The target is a DUF493 domain-containing protein from Spirochaetota, possibly a single domain of it.

Target sequence: MIPGLTSDTIEFPVSYTLKVIMETSKGDENNINFITEVLIAMNIPFSNWSKKKSGEGKYTSYSVDITVETLIILRLLYTEIKANPDVKFAI

Starting binder sequence: SAREKRLLQFAFFAQEAATMSEEELEEQRKFLRMLEEDEGISRRTFDRKWRVILRFRERVRREGIDPDSLESQRELVRAARRAEQ

Structure prediction before any mutation:
């Protein structure tokens, strides 16, 4: 039995890749600093940044590996990320 | 595994999508499609996964099921896995 999803229970801490779509015009430094500041404020460890332009360059998708300790922290993370109007999507 | 984590992320999105307005849902569909296209997911596979979200949303509205329950999440993972086959 594999811990986590396949046992019909979710086991924390969970490690996965957070993906956030933001407007390209604000610049990568600004956008990554925003996401980083949220992660730091919530004590969420992160590594392995990457990015890819989408929507013919209008949007940029940022990806970062994170580890989240609880479902409550996970839900709060998305609330904080989405509070920025430059964030169009987060998963 | 990475696949299992991706399916969990999808299920979590589907749970949030269950109570979105129609306008918000359509905007979110656009961005989800962009992400999945970037990861090489075919349009056909994306459409099948999107139907999982729409069916779940309809069940929440018509049957009053709790969209945030662990049972709902497990069902969504299973349905999404099938849609990717």
């Amino acid at each position: 039995m594999i811990p986590g999803l396949t046992s019909d229970t979710i086991e924390f801490p969970v490690s996965y890749t957070l993906k956030v779509i933001m407007e390209t015009s604000k610049g990568d430094e600004n956008n990554i600093n925003f996401i980083t500041e949220v992660l730091i404020a919530m004590n969420i460890p992160f590594s392995n940044w990457s990015k890819k332009k989408s929507g013919e360059g209008k949007y940029t998708s940022y990806s970062v590996d994170i580890t989240v300790e609880t479902l409550i922290i996970l839900r709060l993370l998305y609330t904080e990320i989405k509070a920025n109007p430059d964030v169009k999507f987060a998963i | 595994s990475a696949r299992e984590k991706r399916l969990l992320q999808f299920a979590f999105f589907a749970q949030e999508a269950a109570t979105m307005s129609e306008e918000e849902l359509e905007e979110q569909r656009k961005f989800l499609r962009m992400l999945e296209e970037d990861e090489g997911i075919s349009r056909r596979t994306f459409d099948r996964k999107w139907r999982v979200i729409l069916r779940f949303r309809e069940r929440v509205r018509r049957e009053g099921i709790d969209p945030d329950s662990l049972e709902s999440q497990r069902e969504l993972v299973r349905a999404a896995r099938r849609a990717e086959q």

All structures and binding effects described here are computed predictions rather than measurements.

## Trial 1: Phe31

The binder's Phe31 rests against the target's Ile21, Tyr59, Lys88 and Phe89. What happens on changing phenylalanine 31 to leucine?

The variant is predicted to bind far more weakly, leaving the starting design as the incumbent. Leucine no longer reaches Ile21, and the binder's Phe12 loses the target's Tyr78. A smaller side chain probably underfills this largely hydrophobic site.

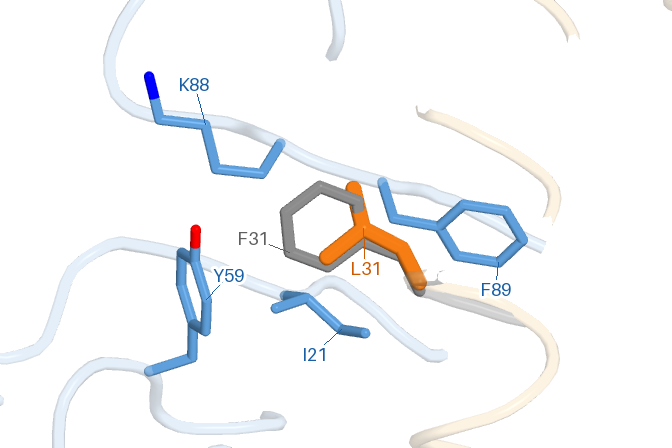
Phenylalanine 31 (gray) to leucine (orange), with the target's Ile21, Tyr59, Lys88 and Phe89 (blue). Here and below, any dashes link polar atoms that lie close in one sampled model; a bond that most other predictions lack is treated as absent in the text.

## Trial 2: Met34

Nearby, the binder's Met34 lies against the target's Ser54 and Tyr59. How does methionine 34 to leucine fare?

Predicted binding hardly moves, so the incumbent stays. Leucine only grazes the target's Ser54 and Gly55, suggesting that methionine's contacts add little.

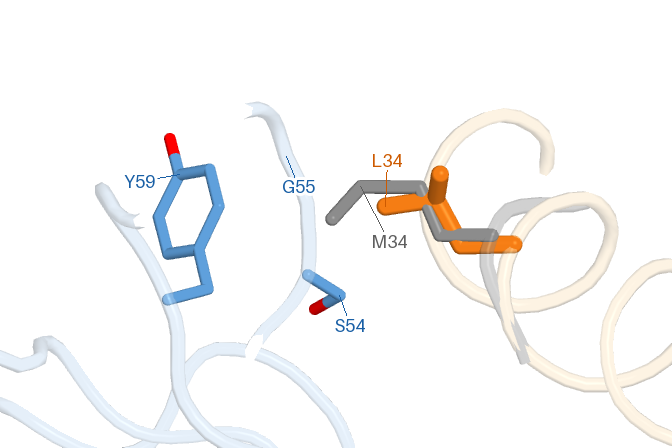
Methionine 34 to leucine, with the target's Ser54, Gly55 and Tyr59.

## Trial 3: Arg74

On the binder's fourth helix, Arg74 forms a salt bridge with Asp8, in a target loop. What does arginine 74 to histidine do?

It scores level with the incumbent and is not kept. Histidine leans on the target's Thr9 instead, while the binder's Phe12 gains the target's Leu71 and its Met34 loses Tyr59. The bridge appears dispensable.

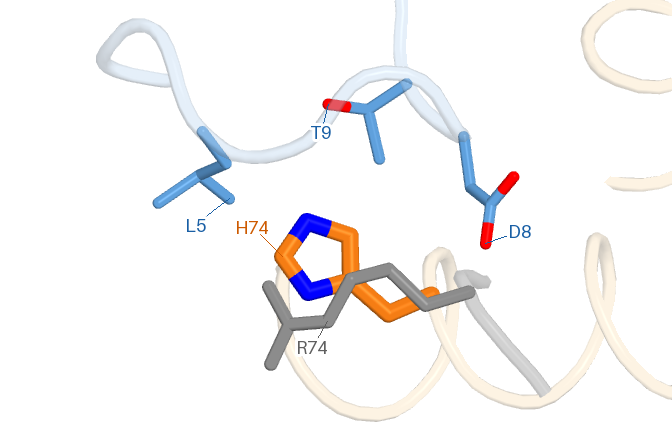
Arginine 74 to histidine, with the target's Leu5, Asp8 and Thr9.

## Trial 4: Arg74 again

Changing arginine 74 to lysine retains a positive charge at the binder position that pairs with the target's Asp8. Does that matter?

The calculation has no real preference, and arginine stays. Lysine merely brushes the target's Asp8 and Thr9, while the binder's Asp68 gains a backbone hydrogen bond to the target's Arg75. Again, losing the bridge seems tolerable.

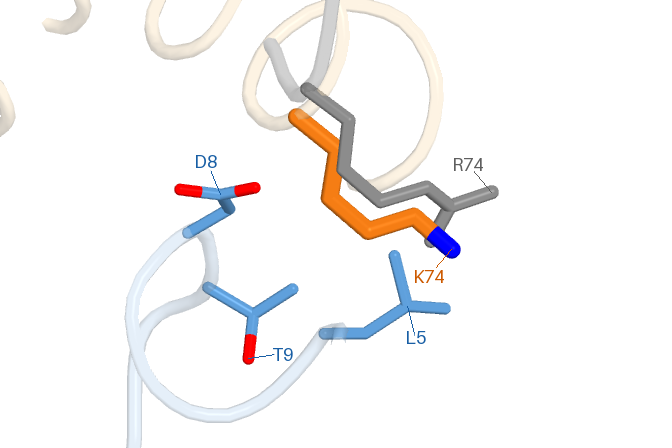
Arginine 74 to lysine, with the target's Leu5, Asp8 and Thr9.

## Trial 5: Phe12

The binder's Phe12 sits against Arg75 and Tyr78 on a target helix. What is the effect of phenylalanine 12 to tyrosine?

Expected binding is about the same, and the incumbent stands. Tyrosine keeps both partners, so the shared ring probably does the work.

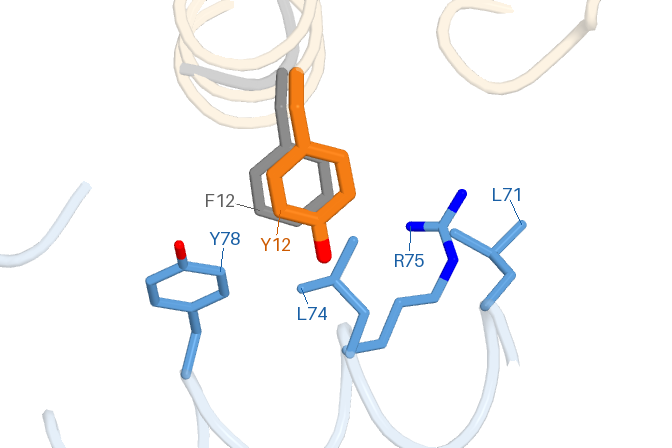
Phenylalanine 12 to tyrosine, with the target's Leu71, Leu74, Arg75 and Tyr78.

## Trial 6: Gln28

The binder's Gln28 hydrogen-bonds to the backbone of the target's Lys88 and touches Phe89. What follows from glutamine 28 to tyrosine?

The calculation strongly disfavors it, and glutamine stays. Tyrosine still meets Phe89 but loses the hydrogen bond, which likely anchors the binder to this strand. A new contact between the binder's Leu8 and the target's Val14 does not compensate.

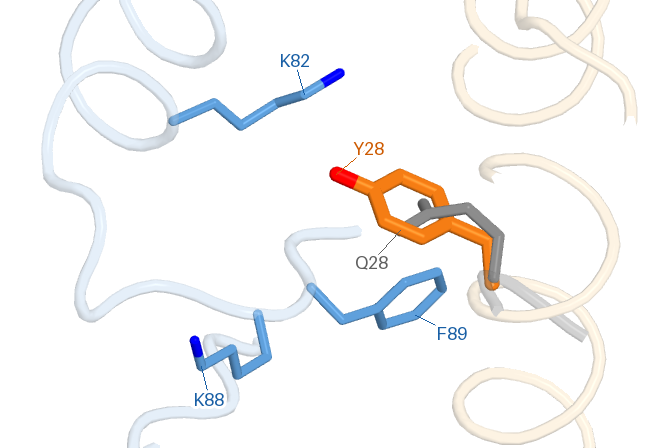
Glutamine 28 to tyrosine, with the target's Lys82, Lys88 and Phe89.

## Trial 7: Glu36 and Leu70

The binder's Glu36 has no lasting target contact, while its Leu70 touches the target's Ile10. How do glutamate 36 to tyrosine and leucine 70 to lysine fare together?

The pair is predicted to bind more tightly and becomes the incumbent. Tyr36 makes no consistent contact either, and Lys70 only skims Ile10. Elsewhere, the binder's Leu7 gains the target's Leu5, its Phe12 trades Tyr78 for the target's Ile10 and Phe12, and its Leu35 loses Ile21 and Phe89. These shifts do not clearly explain the gain, and neither change can be credited alone.

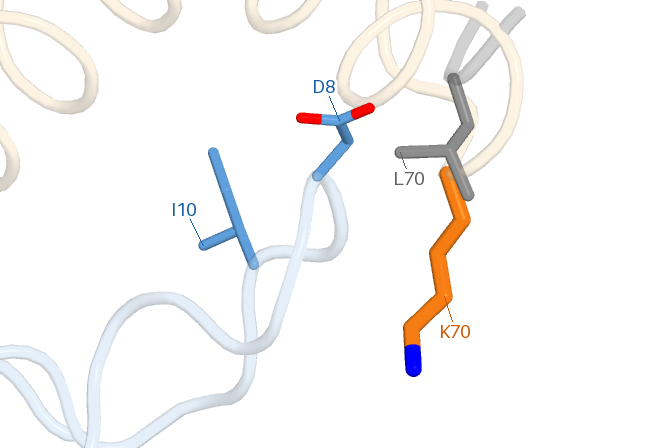
Leucine 70 to lysine, with the target's Asp8 and Ile10.

## Trial 8: Gln9 and Phe31

The binder's Gln9 touches the target's Tyr16 and Ile91 and hydrogen-bonds to the Thr17 backbone, while its Phe31 occupies the site by Ile21. What comes of glutamine 9 to lysine with phenylalanine 31 to valine?

This is expected to be a much weaker binder, and both changes are dropped. Its placement on the target is too uncertain to read contacts. Shrinking position 31 fits the leucine result, but lysine may share the blame.

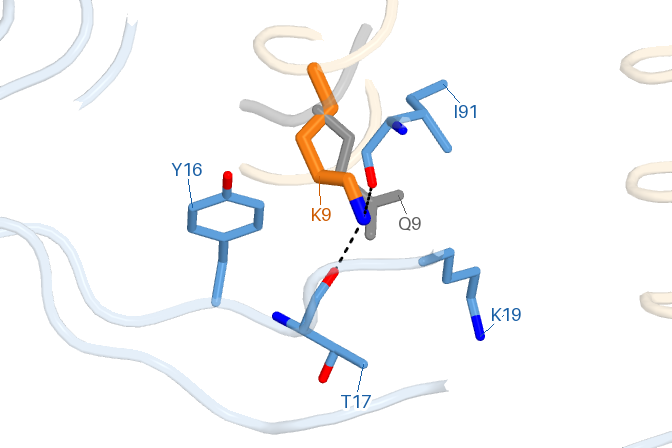
Glutamine 9 to lysine, with the target's Tyr16, Thr17, Lys19 and Ile91.

## Trial 9: Glu4 and Phe13

The binder's Glu4 meets the target's Leu5, and its Phe13 covers Phe89 and Ile91. What about glutamate 4 to serine with phenylalanine 13 to isoleucine?

The pair scores far below the incumbent and is discarded. The binder shifts position: Ser4 just grazes the target's Ile10, Ile13 keeps phenylalanine's partners, and the binder's Leu8 and Phe12 lose contacts. Removing the ring may unsettle the fit, though serine could also be responsible.

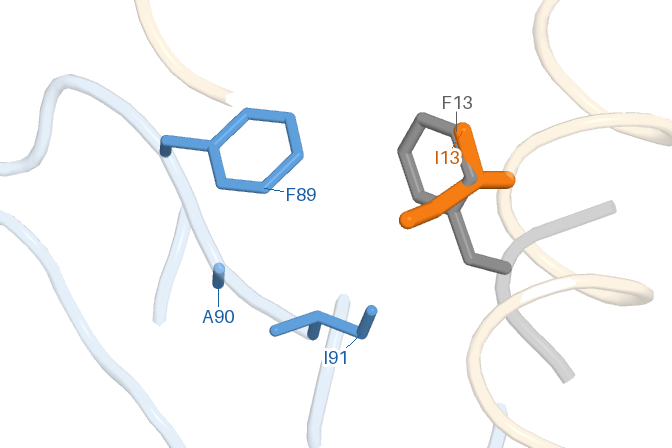
Phenylalanine 13 to isoleucine, with the target's Phe89, Ala90 and Ile91.

## Trial 10: Phe31 and Arg74

The binder's Phe31 spans the target's Ile21, Tyr59, Lys88 and Phe89, and its Arg74 now simply rests on Asp8. How does phenylalanine 31 to arginine with arginine 74 to tyrosine compare?

The combination is computed to be highly unfavorable, so the incumbent remains. Arg31 hydrogen-bonds to the Lys88 backbone but abandons Ile21 and Tyr59, and the binder's Met34 loses the target's Ser54. Tyr74 still touches Asp8. Given the earlier tolerance at 74, position 31 is the likelier cause, though untested separately.

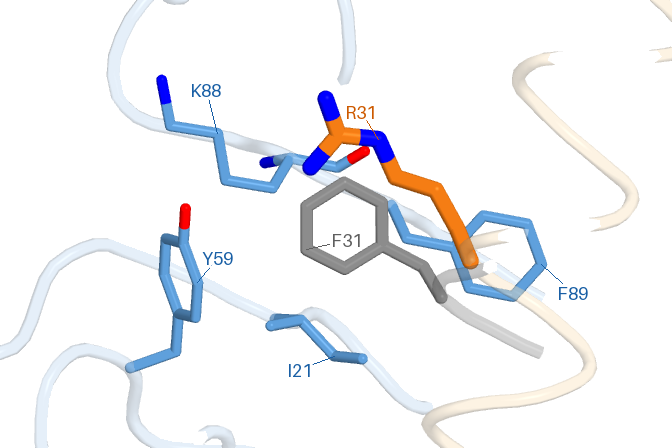
Phenylalanine 31 to arginine, with the target's Ile21, Tyr59, Lys88 and Phe89.

## Trial 11: Asp68

From a binder loop, Asp68 forms a salt bridge with the target's Arg75. What does lengthening it, aspartate 68 to glutamate, do?

Predicted binding is essentially unchanged, and aspartate stays. The bridge persists, suggesting either acid can reach, although the binder's Phe12 loses the target's Tyr16.

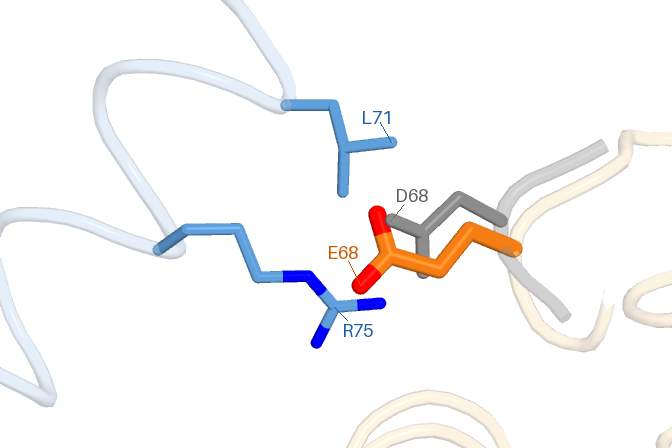
Aspartate 68 to glutamate, with the target's Leu71 and Arg75.

## Trial 12: Arg78

The binder's Arg78 makes a salt bridge with the target's Asp8. Where does arginine 78 to lysine land?

It scores alongside the incumbent and is not adopted. Lysine touches Asp8 without bridging, so this charge pair probably contributes little.

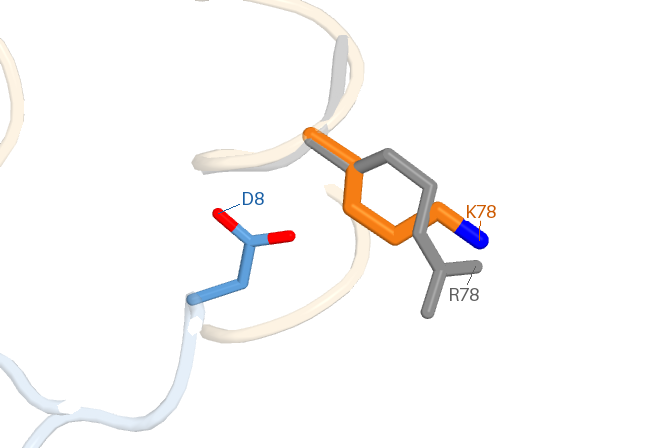
Arginine 78 to lysine, with the target's Asp8.

## Trial 13: Phe31 again

The binder's Phe31 still lies among the target's Ile21, Tyr59, Lys88 and Phe89. How is phenylalanine 31 to tryptophan received?

The calculation rates the two about equally, and phenylalanine remains. Tryptophan preserves every partner, including Ile21, which leucine and arginine lose. The site seems to want a large aromatic ring.

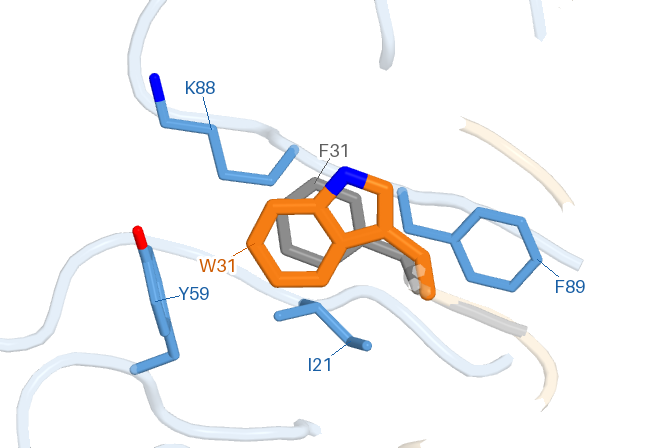
Phenylalanine 31 to tryptophan, with the target's Ile21, Tyr59, Lys88 and Phe89.

## Trial 14: Glu39

The binder's Glu39 is salt-bridged to the target's Lys19. What happens when glutamate 39 to glutamine removes the charge?

Expected binding holds steady, leaving the incumbent in place. Glutamine scarcely reaches Lys19. Water competes for surface charges, which may explain why the bridge is worth little.

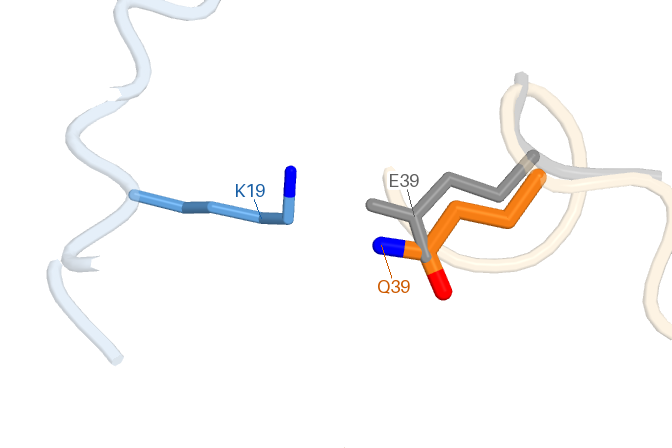
Glutamate 39 to glutamine, with the target's Lys19.

## Trial 15: Phe13 and Val77

The binder's Phe13 contacts the target's Phe89 and Ile91, and its Val77 meets Leu5, Asp8 and Ile10. What results from phenylalanine 13 to tyrosine with valine 77 to phenylalanine?

Together they are computed to be roughly neutral, and neither is kept. Tyr13 holds the same partners, Phe77 retains only Leu5, and the binder's Leu7 loses that residue. Both look tolerated, unless opposing effects cancel.

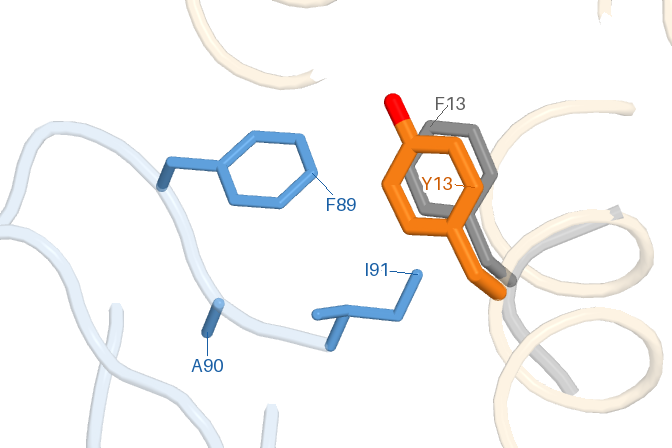
Phenylalanine 13 to tyrosine, with the target's Phe89, Ala90 and Ile91.

## Trial 16: Met34 again

In the incumbent, the binder's Met34 touches the target's Ile21, Ser54 and Tyr59. How does methionine 34 to phenylalanine do?

The variant is predicted to bind more weakly and is set aside. The ring loses Tyr59, although the binder's Asp38 gains a salt bridge with the target's Lys52. Leucine also loses Tyr59 with no predicted penalty, so the ring's bulk or rigidity is the likelier problem.

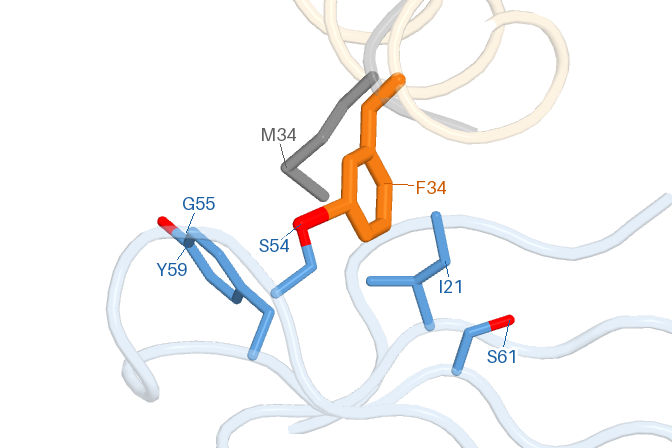
Methionine 34 to phenylalanine, with the target's Ile21, Ser54, Gly55, Tyr59 and Ser61.

## Trial 17: Glu16

The binder's Glu16 forms salt bridges with the target's Arg75 and Lys82 and touches Tyr78. What does reversing its charge, glutamate 16 to arginine, bring?

The result is expected to be a stronger binder and takes over as incumbent. Arginine lies along Arg75 and Tyr78 and hydrogen-bonds to the backbone of the target's Ala90. Its length and hydrogen-bond donors apparently outweigh the lost bridges.

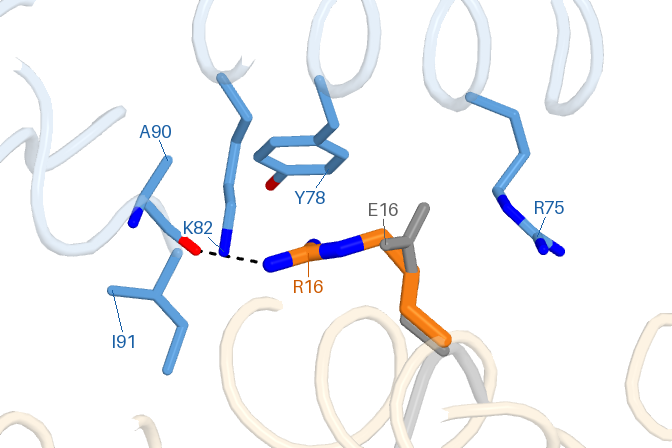
Glutamate 16 to arginine, with the target's Arg75, Tyr78, Lys82, Ala90 and Ile91.

## Trial 18: Gln9 and Asp68

The binder's Gln9 hydrogen-bonds to the target's Thr17 backbone between Tyr16 and Ile91, while its Asp68 touches Leu71 and bridges to Arg75. What of glutamine 9 to alanine with aspartate 68 to serine?

The calculation sees little difference, and the incumbent stays. Ala9 keeps Tyr16 and Ile91 without the hydrogen bond, and Ser68 hardly meets its partners. The binder's Phe12 sheds contacts, while its Glu39 settles against the target's Lys19. Neither lost polar interaction appears essential.

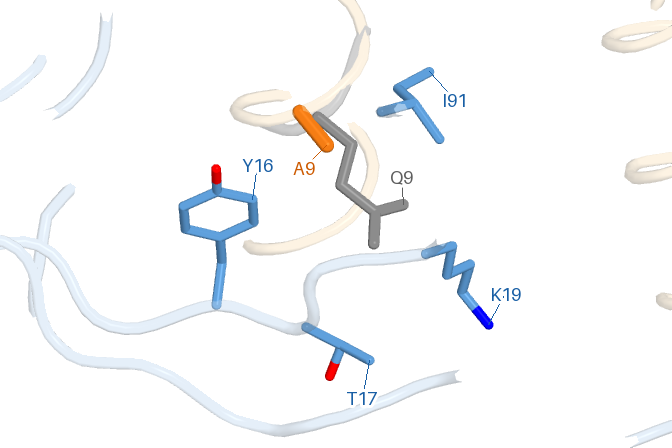
Glutamine 9 to alanine, with the target's Tyr16, Thr17, Lys19 and Ile91.

## Trial 19: Arg78 again

The binder's Arg78 remains salt-bridged to the target's Asp8. How does arginine 78 to histidine compare?

The calculation favors it, making it the incumbent. Histidine hydrogen-bonds to Asp8. The binder's Leu8 gains the target's Thr9, its Gln9 bonds to the Ile91 backbone, and its Phe12 gains Arg75, while its Lys5 and Phe12 lose other contacts. Since lysine makes no predicted difference, a compact hydrogen-bonding partner may suit this loop better than a long, charged one.

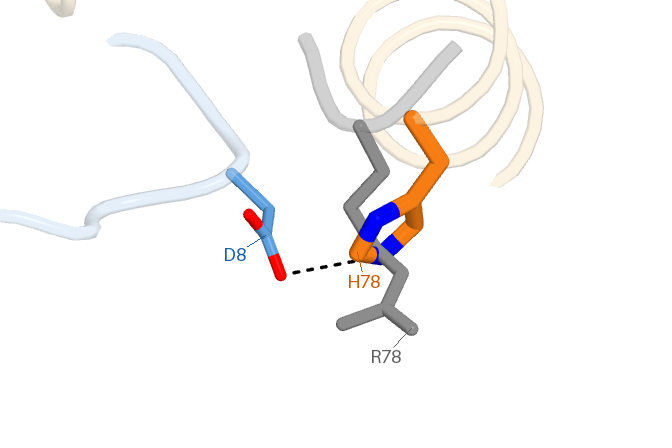
Arginine 78 to histidine, with the target's Asp8.

## What the target wants

The best design carries glutamate 16 to arginine, glutamate 36 to tyrosine, leucine 70 to lysine and arginine 78 to histidine. It is predicted to bind far more tightly than the starting design, with a confidently modelled interface.

Final binder sequence: SAREKRLLQFAFFAQRAATMSEEELEEQRKFLRMLYEDEGISRRTFDRKWRVILRFRERVRREGIDPDSKESQRELVHAARRAEQ

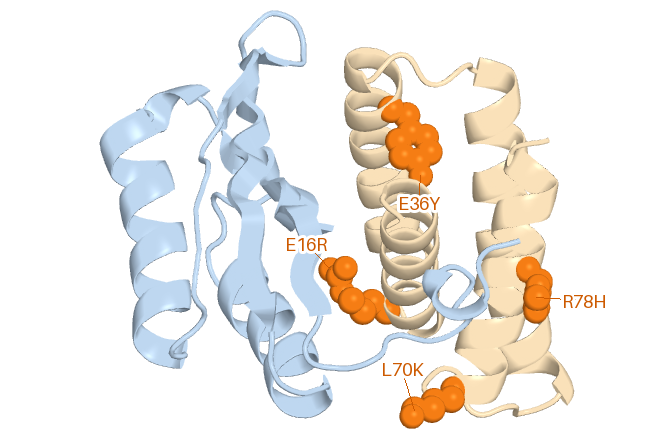
The final complex, with the target pale blue, the binder pale orange and side chains that differ from the start as orange spheres.

The predictions favor aromatic binder residues on the target's hydrophobic surfaces: phenylalanine or tryptophan at 31, reaching Ile21, Tyr59 and Phe89; phenylalanine or tyrosine at 12, against the helix bearing Tyr78; and probably a ring at 13, over Phe89 and Ile91.

They also favor hydrogen bonds from the binder's Gln28 and Arg16 to the target backbone at Lys88 and Ala90, and from its His78 to the target's Asp8. Tyr36 and Lys70 are supported only as a pair. Salt bridges from binder positions 39, 68, 74 and 78 appear expendable.

What the predictions advise against in the binder is a smaller or charged side chain at 31, tyrosine at 28, phenylalanine at 34, and serine at 4 combined with isoleucine at 13.